User: The target is the bacterial UPF0260 protein BCS42_05685: MNFWKTKTLPEMTTQEWESLCDGCAKCCLHKLEDEDTGNIYFTSIACRLIDLTSCRCTRYAERTQIIPDCLDLRQLETSQYHWLPVTCAYRLVHEGKELPMWHPLVSKNTASVEASGISIRSYARKELESDDIDDLEDFIIEWLE

My starting design is an 80-residue minibinder: SVRQKRLERIAGAFAIAQAGFERRIAESARQVEKREVELEHLEIAKRLFEKMQAFYEARLARVGALPDDAPLRRFKFRHV

In silico complex, binder last:
């Protein structure tokens, strides 16, 4: 019995919860919100703390202290799930949707995420101190869905 | 009995061969299945590449057609 089909997020053990993350690192991309509609747009510019080789945060334990806008998935309210990527397992489970065939829990293979080209490693670059926040809209990516 | 011992030797040889071929067939079947999954992952990656390419080609065309003094977008964003 597959736990992500039968349990809600609060019912999951720590191990089950941690196994949902596919490691795509899309949540570490900088985002823009349209002030008129509230729509969220992802950019190809990644947080300065990401290691694009591993697709893991280099300061995970301190990330919300160093980056005030960093999402803490354990603290998400219902209204915040639309800020997650549409392929995020936490969002999919919250919405009652199935995990994609490339998700490690489905494929039984941790390499399937990279083999399918899902992670930000394929297209992102890390932010630079010289980046101008006003230029972020040039980096909006709309092909992620 | 001489006949019974002969039957036991033949049946034993049959069992050994049967198990050996079953193992070879199972291993070959696993390799075929693995390749089918790898092809599915490749197709996903190709679809993502095609979507990315179409997006950037369209964006470059749109920006390239704007006057230099045109605003890039009509909407305001805030960094989230």
């Amino acid at each position: 019995m597959n736990f992500w089909k039968t349990k809600t997020l609060p019912e999951m053990t720590t191990q089950e919860w941690e196994s949902l993350c596919d490691g795509c690192a899309k949540c570490c991309l900088h985002k823009l919100e349209d002030e008129d509609t509230g729509n969220i747009y992802f950019t190809s510019i990644a947080c300065r703390l990401i290691d694009l080789t591993s697709c893991r945060c280099t300061r995970y334990a301190e990330r919300t202290q160093i980056i005030p806008d960093c999402l803490d998935l354990r603290q998400l309210e219902t209204s915040q799930y639309h800020w997650l990527p549409v392929t995020c397992a936490y969002r999919l489970v919250h919405e009652g949707k199935e995990l994609p065939m490339w998700h490690p829990l489905v494929s039984k293979n941790t390499a399937s995420v990279e083999a399918s080209g899902i992670s930000i490693r394929s297209y992102a670059r890390k932010e630079l101190e010289s980046d101008d926040i006003d230029d972020l809209e040039d980096f909006i990516i709309e092909w992620l869905e | 009995s001489v006949r019974q011992k002969r039957l036991e030797r033949i049946a034993g040889a049959f069992a050994i061969a049967q198990a050996g071929f079953e193992r070879r067939i199972a291993e070959s079947a696993r390799q075929v299945e693995k390749r089918e999954v790898e092809l599915e992952h490749l197709e996903i990656a190709k679809r993502l590449f095609e979507k990315m390419q179409a997006f950037y080609e369209a964006r470059l065309a749109r920006v390239g057609a704007l006057p230099d003094d045109a605003p890039l977008r009509r909407f305001k964003f805030r960094h989230v």

Where does it sit?

Model: Its second helix lies against target Met101, Ser116 and Trp143, while its terminal strand pairs with the target's Lys31 to Glu35 stretch. None of these binders has been made or assayed; structures and outcomes alike are computed.

User: Binder Lys76 pairs with target Glu35, and binder Phe77 nestles among target Leu32, Tyr41 and Ile140. How would you describe the impact of K76R/F77Y?

Model: Strongly positive, by prediction, making this the running best. The strand slides by two residues: Arg76 pairs backbones and forms a salt bridge with target Glu33, Tyr77 hydrogen-bonds to target His30, and binder Phe75 inherits the pocket. The new register probably fits better, though neither edit can be credited alone.

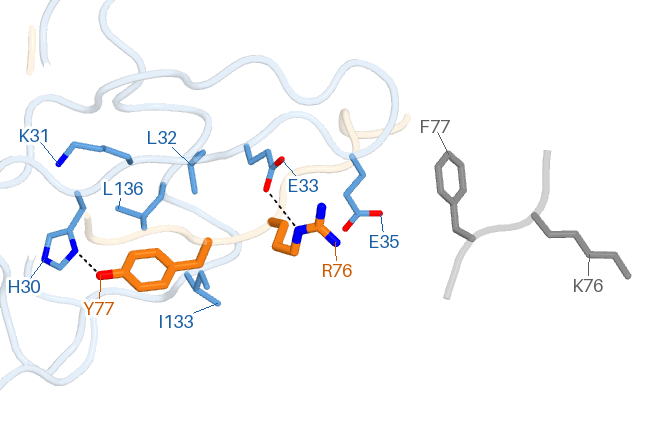
K76R/F77Y near target His30 and Glu33, with the old binder overlaid on the new pose, old side chains gray, new ones orange and target residues blue. The close-ups each come from a single predicted structure, whose polar contacts are dashed; the text counts only contacts that most of the models share.

User: Binder Glu40 and Ile44 both touch target Met101. With E40M/I44K, does the binder become less sticky?

Model: Yes, it is predicted to be much less sticky, and no reliable pose emerges. Lysine may put charge where a nonpolar contact belongs, but either edit could be responsible.

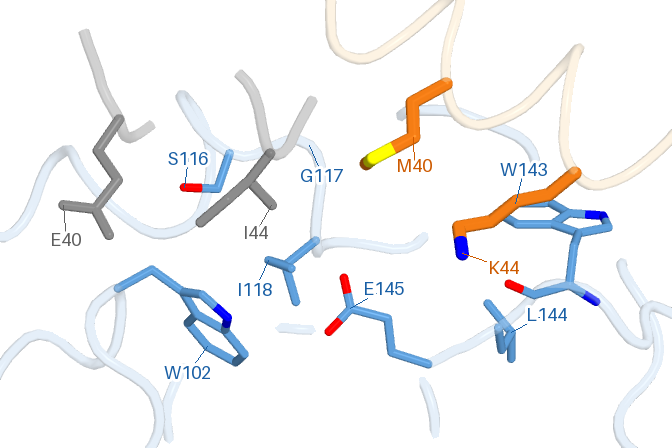
E40M/I44K overlaid on the earlier pose, near target Trp102 and Ser116.

User: Binder Arg6 forms a salt bridge with target Asp138, and binder Met52 rests on target Trp143. Does R6D/M52L leave binding intact?

Model: No, predicted binding is badly impaired, with no dependable placement. Aspartate plausibly repels target Asp138, though leucine may contribute.

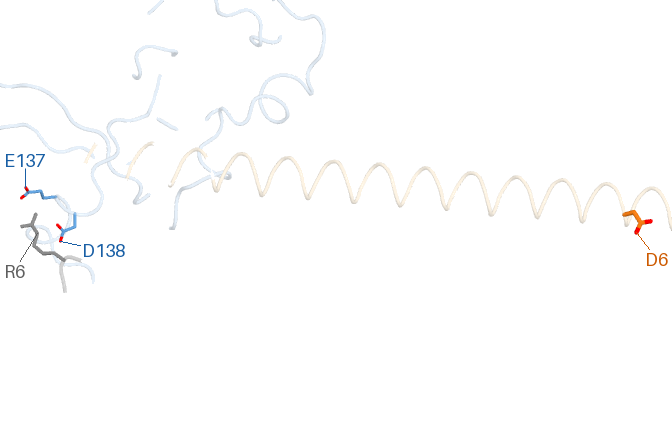
R6D overlaid on the earlier pose, near target Glu137 and Asp138.

User: Binder Leu48 touches target Glu145, and binder Arg59 hydrogen-bonds to the target backbone at Glu137, Asp138 and Ile140. Would L48N/R59K make the binder better?

Model: Probably not; it looks far worse in the prediction, and its position is uncertain. Lysine probably cannot reproduce arginine's spread of hydrogen bonds, and asparagine gives up nonpolar surface.

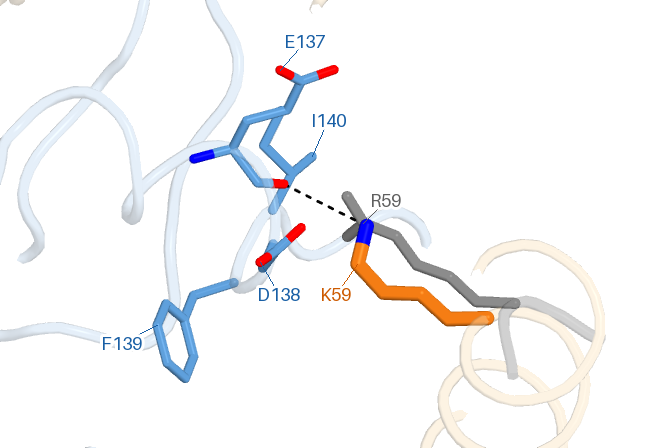
R59K beside target Glu137, Asp138 and Ile140.

User: Binder Lys51 grazes target Trp143 and Glu145, while binder Arg73 bonds with target Asp34 and Tyr41. Does K51L/R73T make it bind better?

Model: No, computed binding is much worse. Leu51 only brushes target Trp143, and Thr73 hardly reaches target Glu137. Losing arginine's salt bridge and hydrogen bond without replacement may matter, as may removing positive charges near acidic residues.

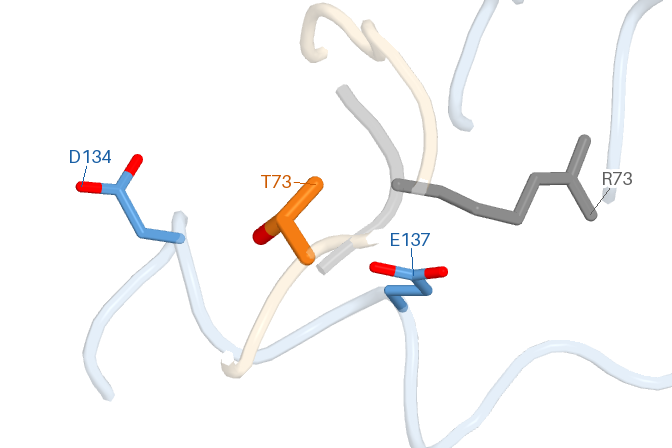
R73T near target Asp134 and Glu137, with the old binder overlaid on the new pose.

User: Binder Arg76 and Arg78 pair with target Glu33 and Lys31, respectively. Would R76H/R78Y give a stronger or weaker binder?

Model: Much weaker, as modelled, without a trustworthy pose. The rings probably suit the acidic surface around target Glu33 less well than flexible, positive side chains.

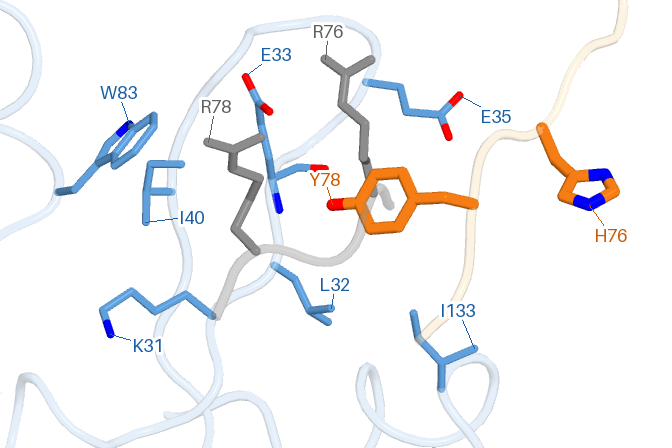
R76H/R78Y overlaid on the earlier pose, near target Lys31, Glu33 and Trp83.

User: Binder His41 sits among target Met101, Ser112, Ala115 and Ser116. What is the impact of H41N?

Model: Strongly negative, by prediction, and no convincing complex forms. Asparagine is probably too small and polar to replace the ring's packing.

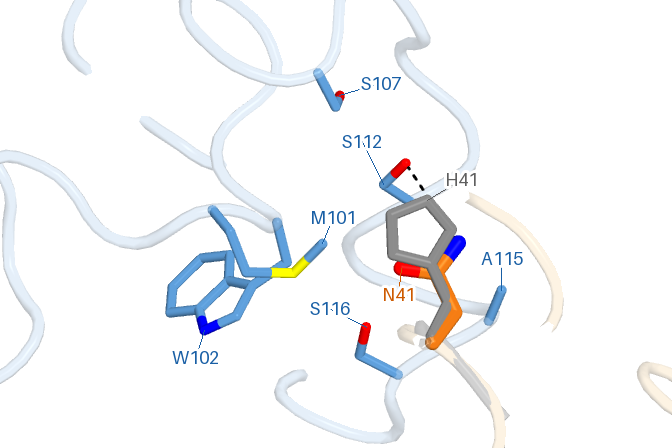
H41N among target Met101, Ser112 and Ser116.

User: Binder Arg9 forms salt bridges with target Asp135 and Asp138. Is the binder less sticky with R9L?

Model: Yes, predicted stickiness drops sharply. Leu9 finds no steady contact, the pose shifts, and binder Arg6 loses target Asp138 too. Arg9 appears to anchor the first helix on this acidic patch.

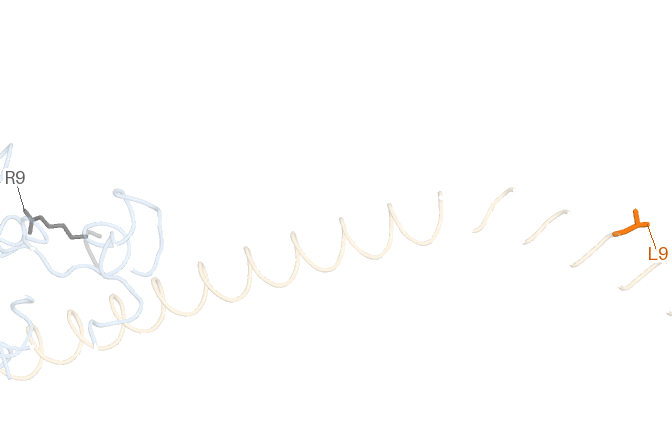
R9L with the old binder overlaid on the new pose and no target residue close enough to draw.

User: Binder Ala17 touches target Tyr123, and binder Phe75 fills the pocket by target Leu32, Tyr41 and Ile140. Does A17E/F75W leave binding intact?

Model: No, it severely impairs modelled binding and leaves the pose unresolved. Both replacements are larger, so either could crowd a snug contact.

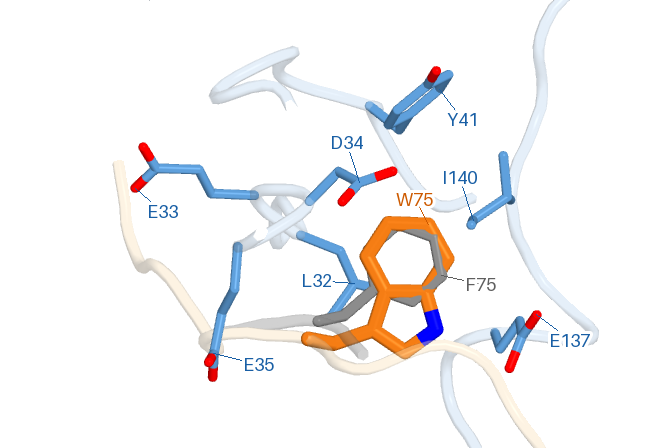
F75W among target Leu32, Tyr41 and Ile140.

User: Binder Arg74 holds target Glu35 through a backbone hydrogen bond and a salt bridge. Would R74K make the binder better?

Model: Probably, yes; the prediction improves, and R74K joins the running best. Lys74 keeps the backbone bond but loses the salt bridge, while binder Val37 and Phe55 gain contacts with target Ala111 and Ile140, respectively. The local contacts don't explain the gain.

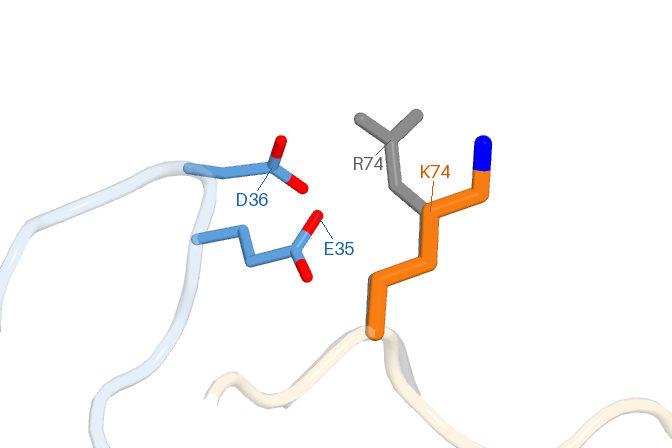
R74K beside target Glu35 and Asp36.

User: Binder Ile44 leans on target Met101 and Ser116. Does I44P improve binding?

Model: No, predicted binding stays about the same, so the edit is not kept. Pro44 retains both contacts, and binder Arg47 gains a salt bridge with target Glu145. Proline often disrupts helices, but its nonpolar ring seems adequate here.

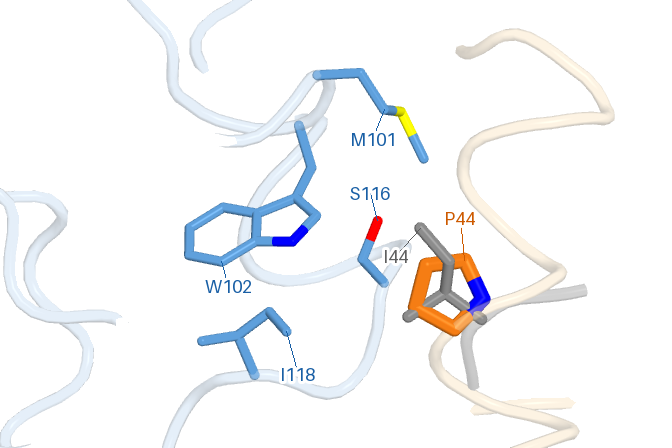
I44P beside target Met101 and Ser116.

User: Binder Arg6 still pairs its charge with target Asp138. Would R6V give a stronger or weaker binder?

Model: Far weaker, as computed. Val6 touches target Asp138 without a salt bridge, and binder Ile10 loses its contact there. This round isolates position 6 and suggests its charge matters.

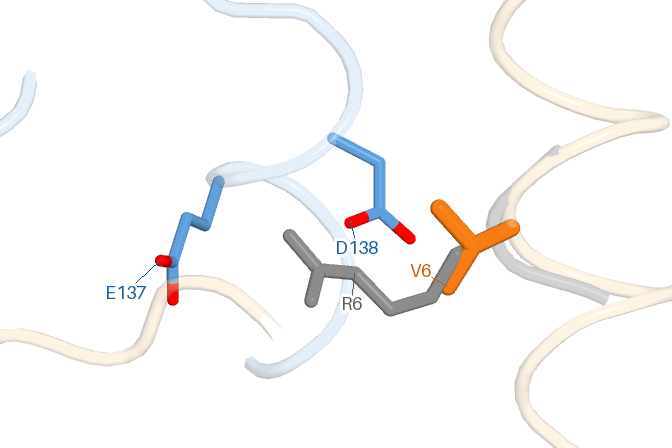
R6V beside target Glu137 and Asp138.

User: Binder His41 now touches target Trp102 as well as its earlier neighbours. How would you describe the impact of H41F?

Model: Negligible, by prediction, so histidine stays. Phe41 keeps those contacts and adds target Ser107. Taken with H41N, this suggests that ring packing matters more than polarity.

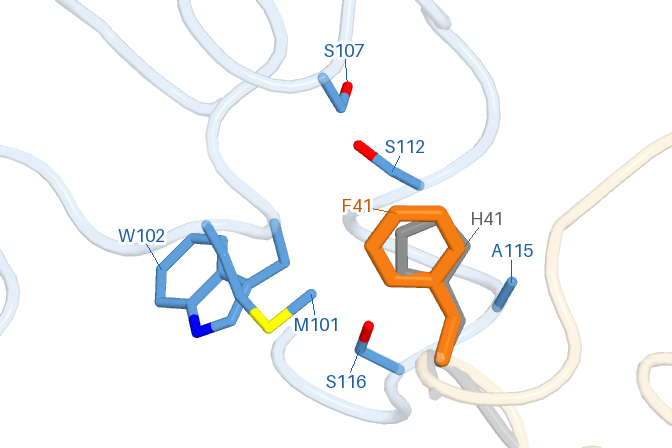
H41F among target Met101, Trp102 and Ser107.

User: Binder Tyr77 hydrogen-bonds to target His30 and touches target Ile133 and Leu136; binder Val80 meets target His30 and Cys47. Is Y77M/V80I less sticky?

Model: No, it is modelled as about equally sticky, and the running best stands. Met77 loses the hydrogen bond but keeps the packing and adds target Leu32, while Ile80 moves to target Lys31 and Trp83. The new packing may offset the lost bond.

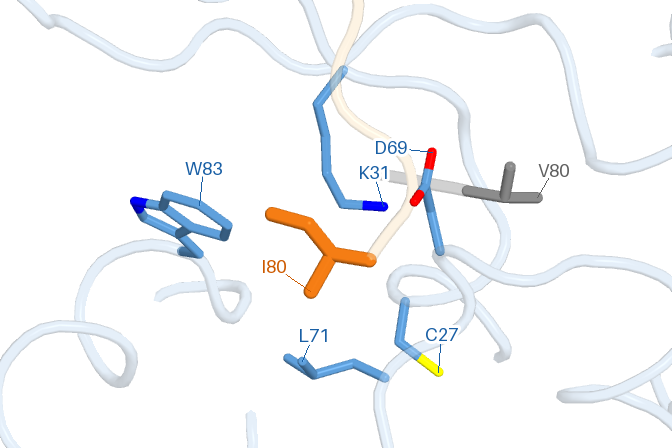
V80I near target Lys31 and Trp83, with the old binder overlaid on the new pose.

User: Binder Arg73 and Arg76 form salt bridges with target Asp34 and Glu33, respectively. Does R73Y/R76E leave binding intact?

Model: Yes, predicted binding is essentially untouched, though the edits are not carried forward. Glu76 shifts its backbone pairing to target Glu35, while Tyr73 lies against target Ile140 and hydrogen-bonds to target Glu142. Binder Arg59 also gains a salt bridge there, so the rearrangement may compensate for the losses.

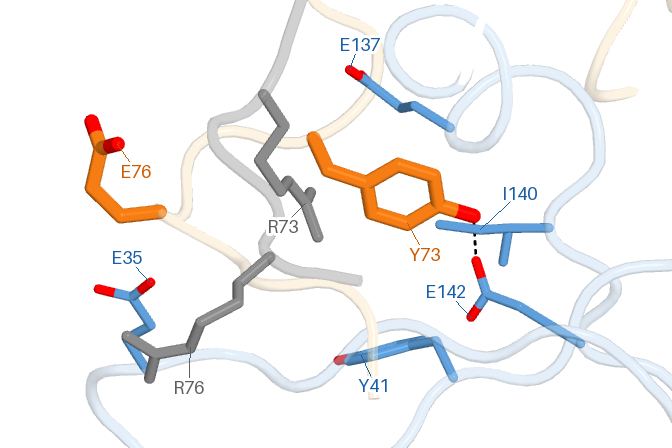
R73Y/R76E near target Glu35, Ile140 and Glu142, with the old binder overlaid on the new pose.

User: Binder Arg6 and Arg76 engage target Asp138 and Glu33, respectively. Would R6N/R76N make the binder better?

Model: Probably not; the prediction looks far worse. Asn6 scarcely reaches target Asp138, and Asn76 slips to target Glu35. Both salt bridges vanish, and R6V suggests that losing the first could be enough.

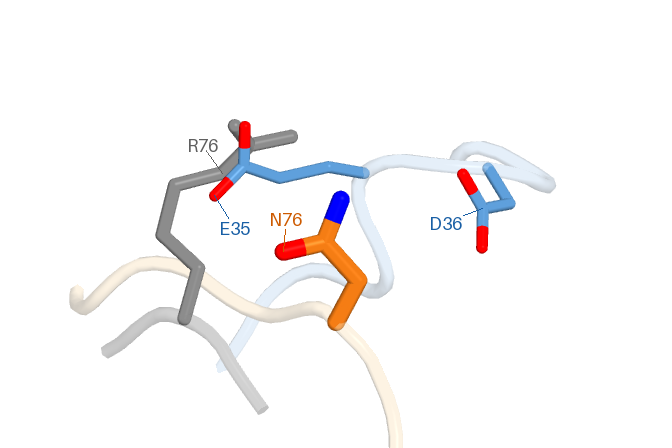
R76N near target Glu35 and Asp36, with the old binder overlaid on the new pose.

User: With binder Arg6 on target Asp138 and binder Phe75 in its pocket, does R6L/F75H bind better?

Model: No, it is expected to bind much worse. Leu6 touches target Asp138 without pairing charges, and His75 only skims target Asp34 and Glu137. The lost salt bridge and lost pocket packing probably both hurt.

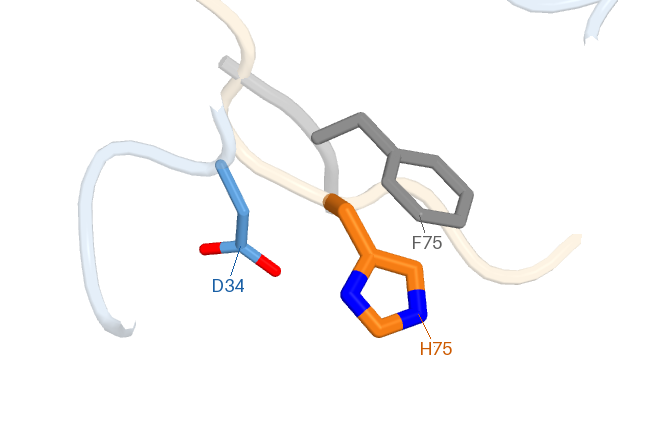
F75H near target Asp34, with the old binder overlaid on the new pose.

User: Binder Lys51 lightly contacts target Trp143 and Glu145, and binder Arg76 pairs with target Glu33. Would you call K51L/R76V stronger or weaker?

Model: Much weaker, by prediction, with no settled pose. Valine cannot form arginine's salt bridge, but K51L appears in an earlier losing round too, so the cause is unclear.

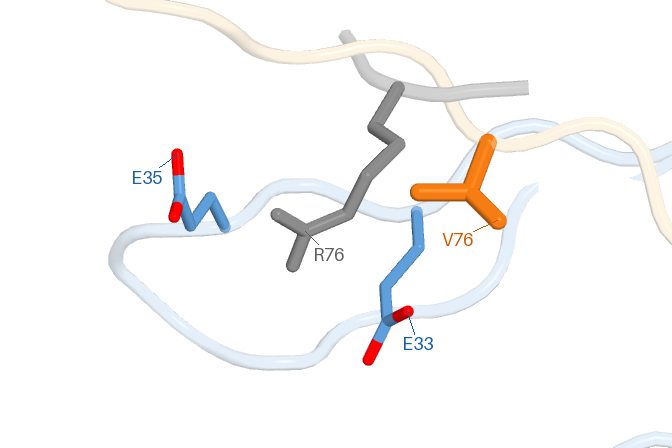
R76V beside target Glu33 and Glu35.

User: Binder Tyr77 contacts target His30, Ile133 and Leu136. What impact would Y77L have?

Model: A large negative one, as modelled. Leu77 loses the hydrogen bond to target His30 and the contact with target Leu136. Methionine also lacks that bond yet is tolerated alongside V80I, so leucine's shorter reach may be the problem.

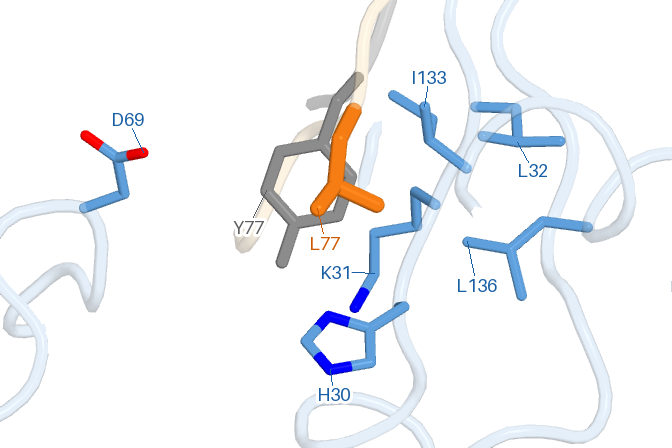
Y77L among target His30, Ile133 and Leu136.

User: Which design comes out best overall?

Model: The one carrying R74K/K76R/F77Y, predicted to bind far better than the start: SVRQKRLERIAGAFAIAQAGFERRIAESARQVEKREVELEHLEIAKRLFEKMQAFYEARLARVGALPDDAPLRKFRYRHV

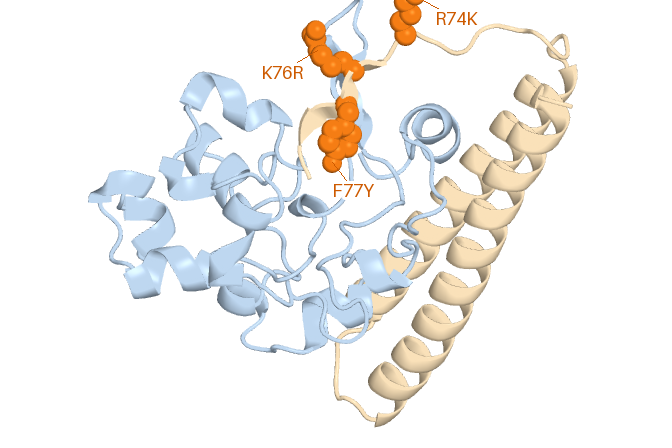
The whole final complex, with the target pale blue, the binder pale orange and the R74K/K76R/F77Y side chains as orange spheres.

User: What does this target want from a binder?

Model: The predictions favor arginines at binder positions 6 and 9, facing the acidic patch at target Asp135 and Asp138. On the second helix, they favor a ring at 41 and a nonpolar contact at 44 near target Met101, and probably arginine at 59 against the target backbone.

They also favor a binder strand paired along target Lys31 to Glu35, with lysine at 74, phenylalanine in the pocket at 75, arginines at 76 and 78, and tyrosine or perhaps methionine at 77. The evidence for binder positions 59, 75, 76 and 78 comes only from combined edits.

Avoid removing the first helix's positive anchors, shortening the side chains at 41 or 77, or giving up contacts at 73 and 76 without replacing them.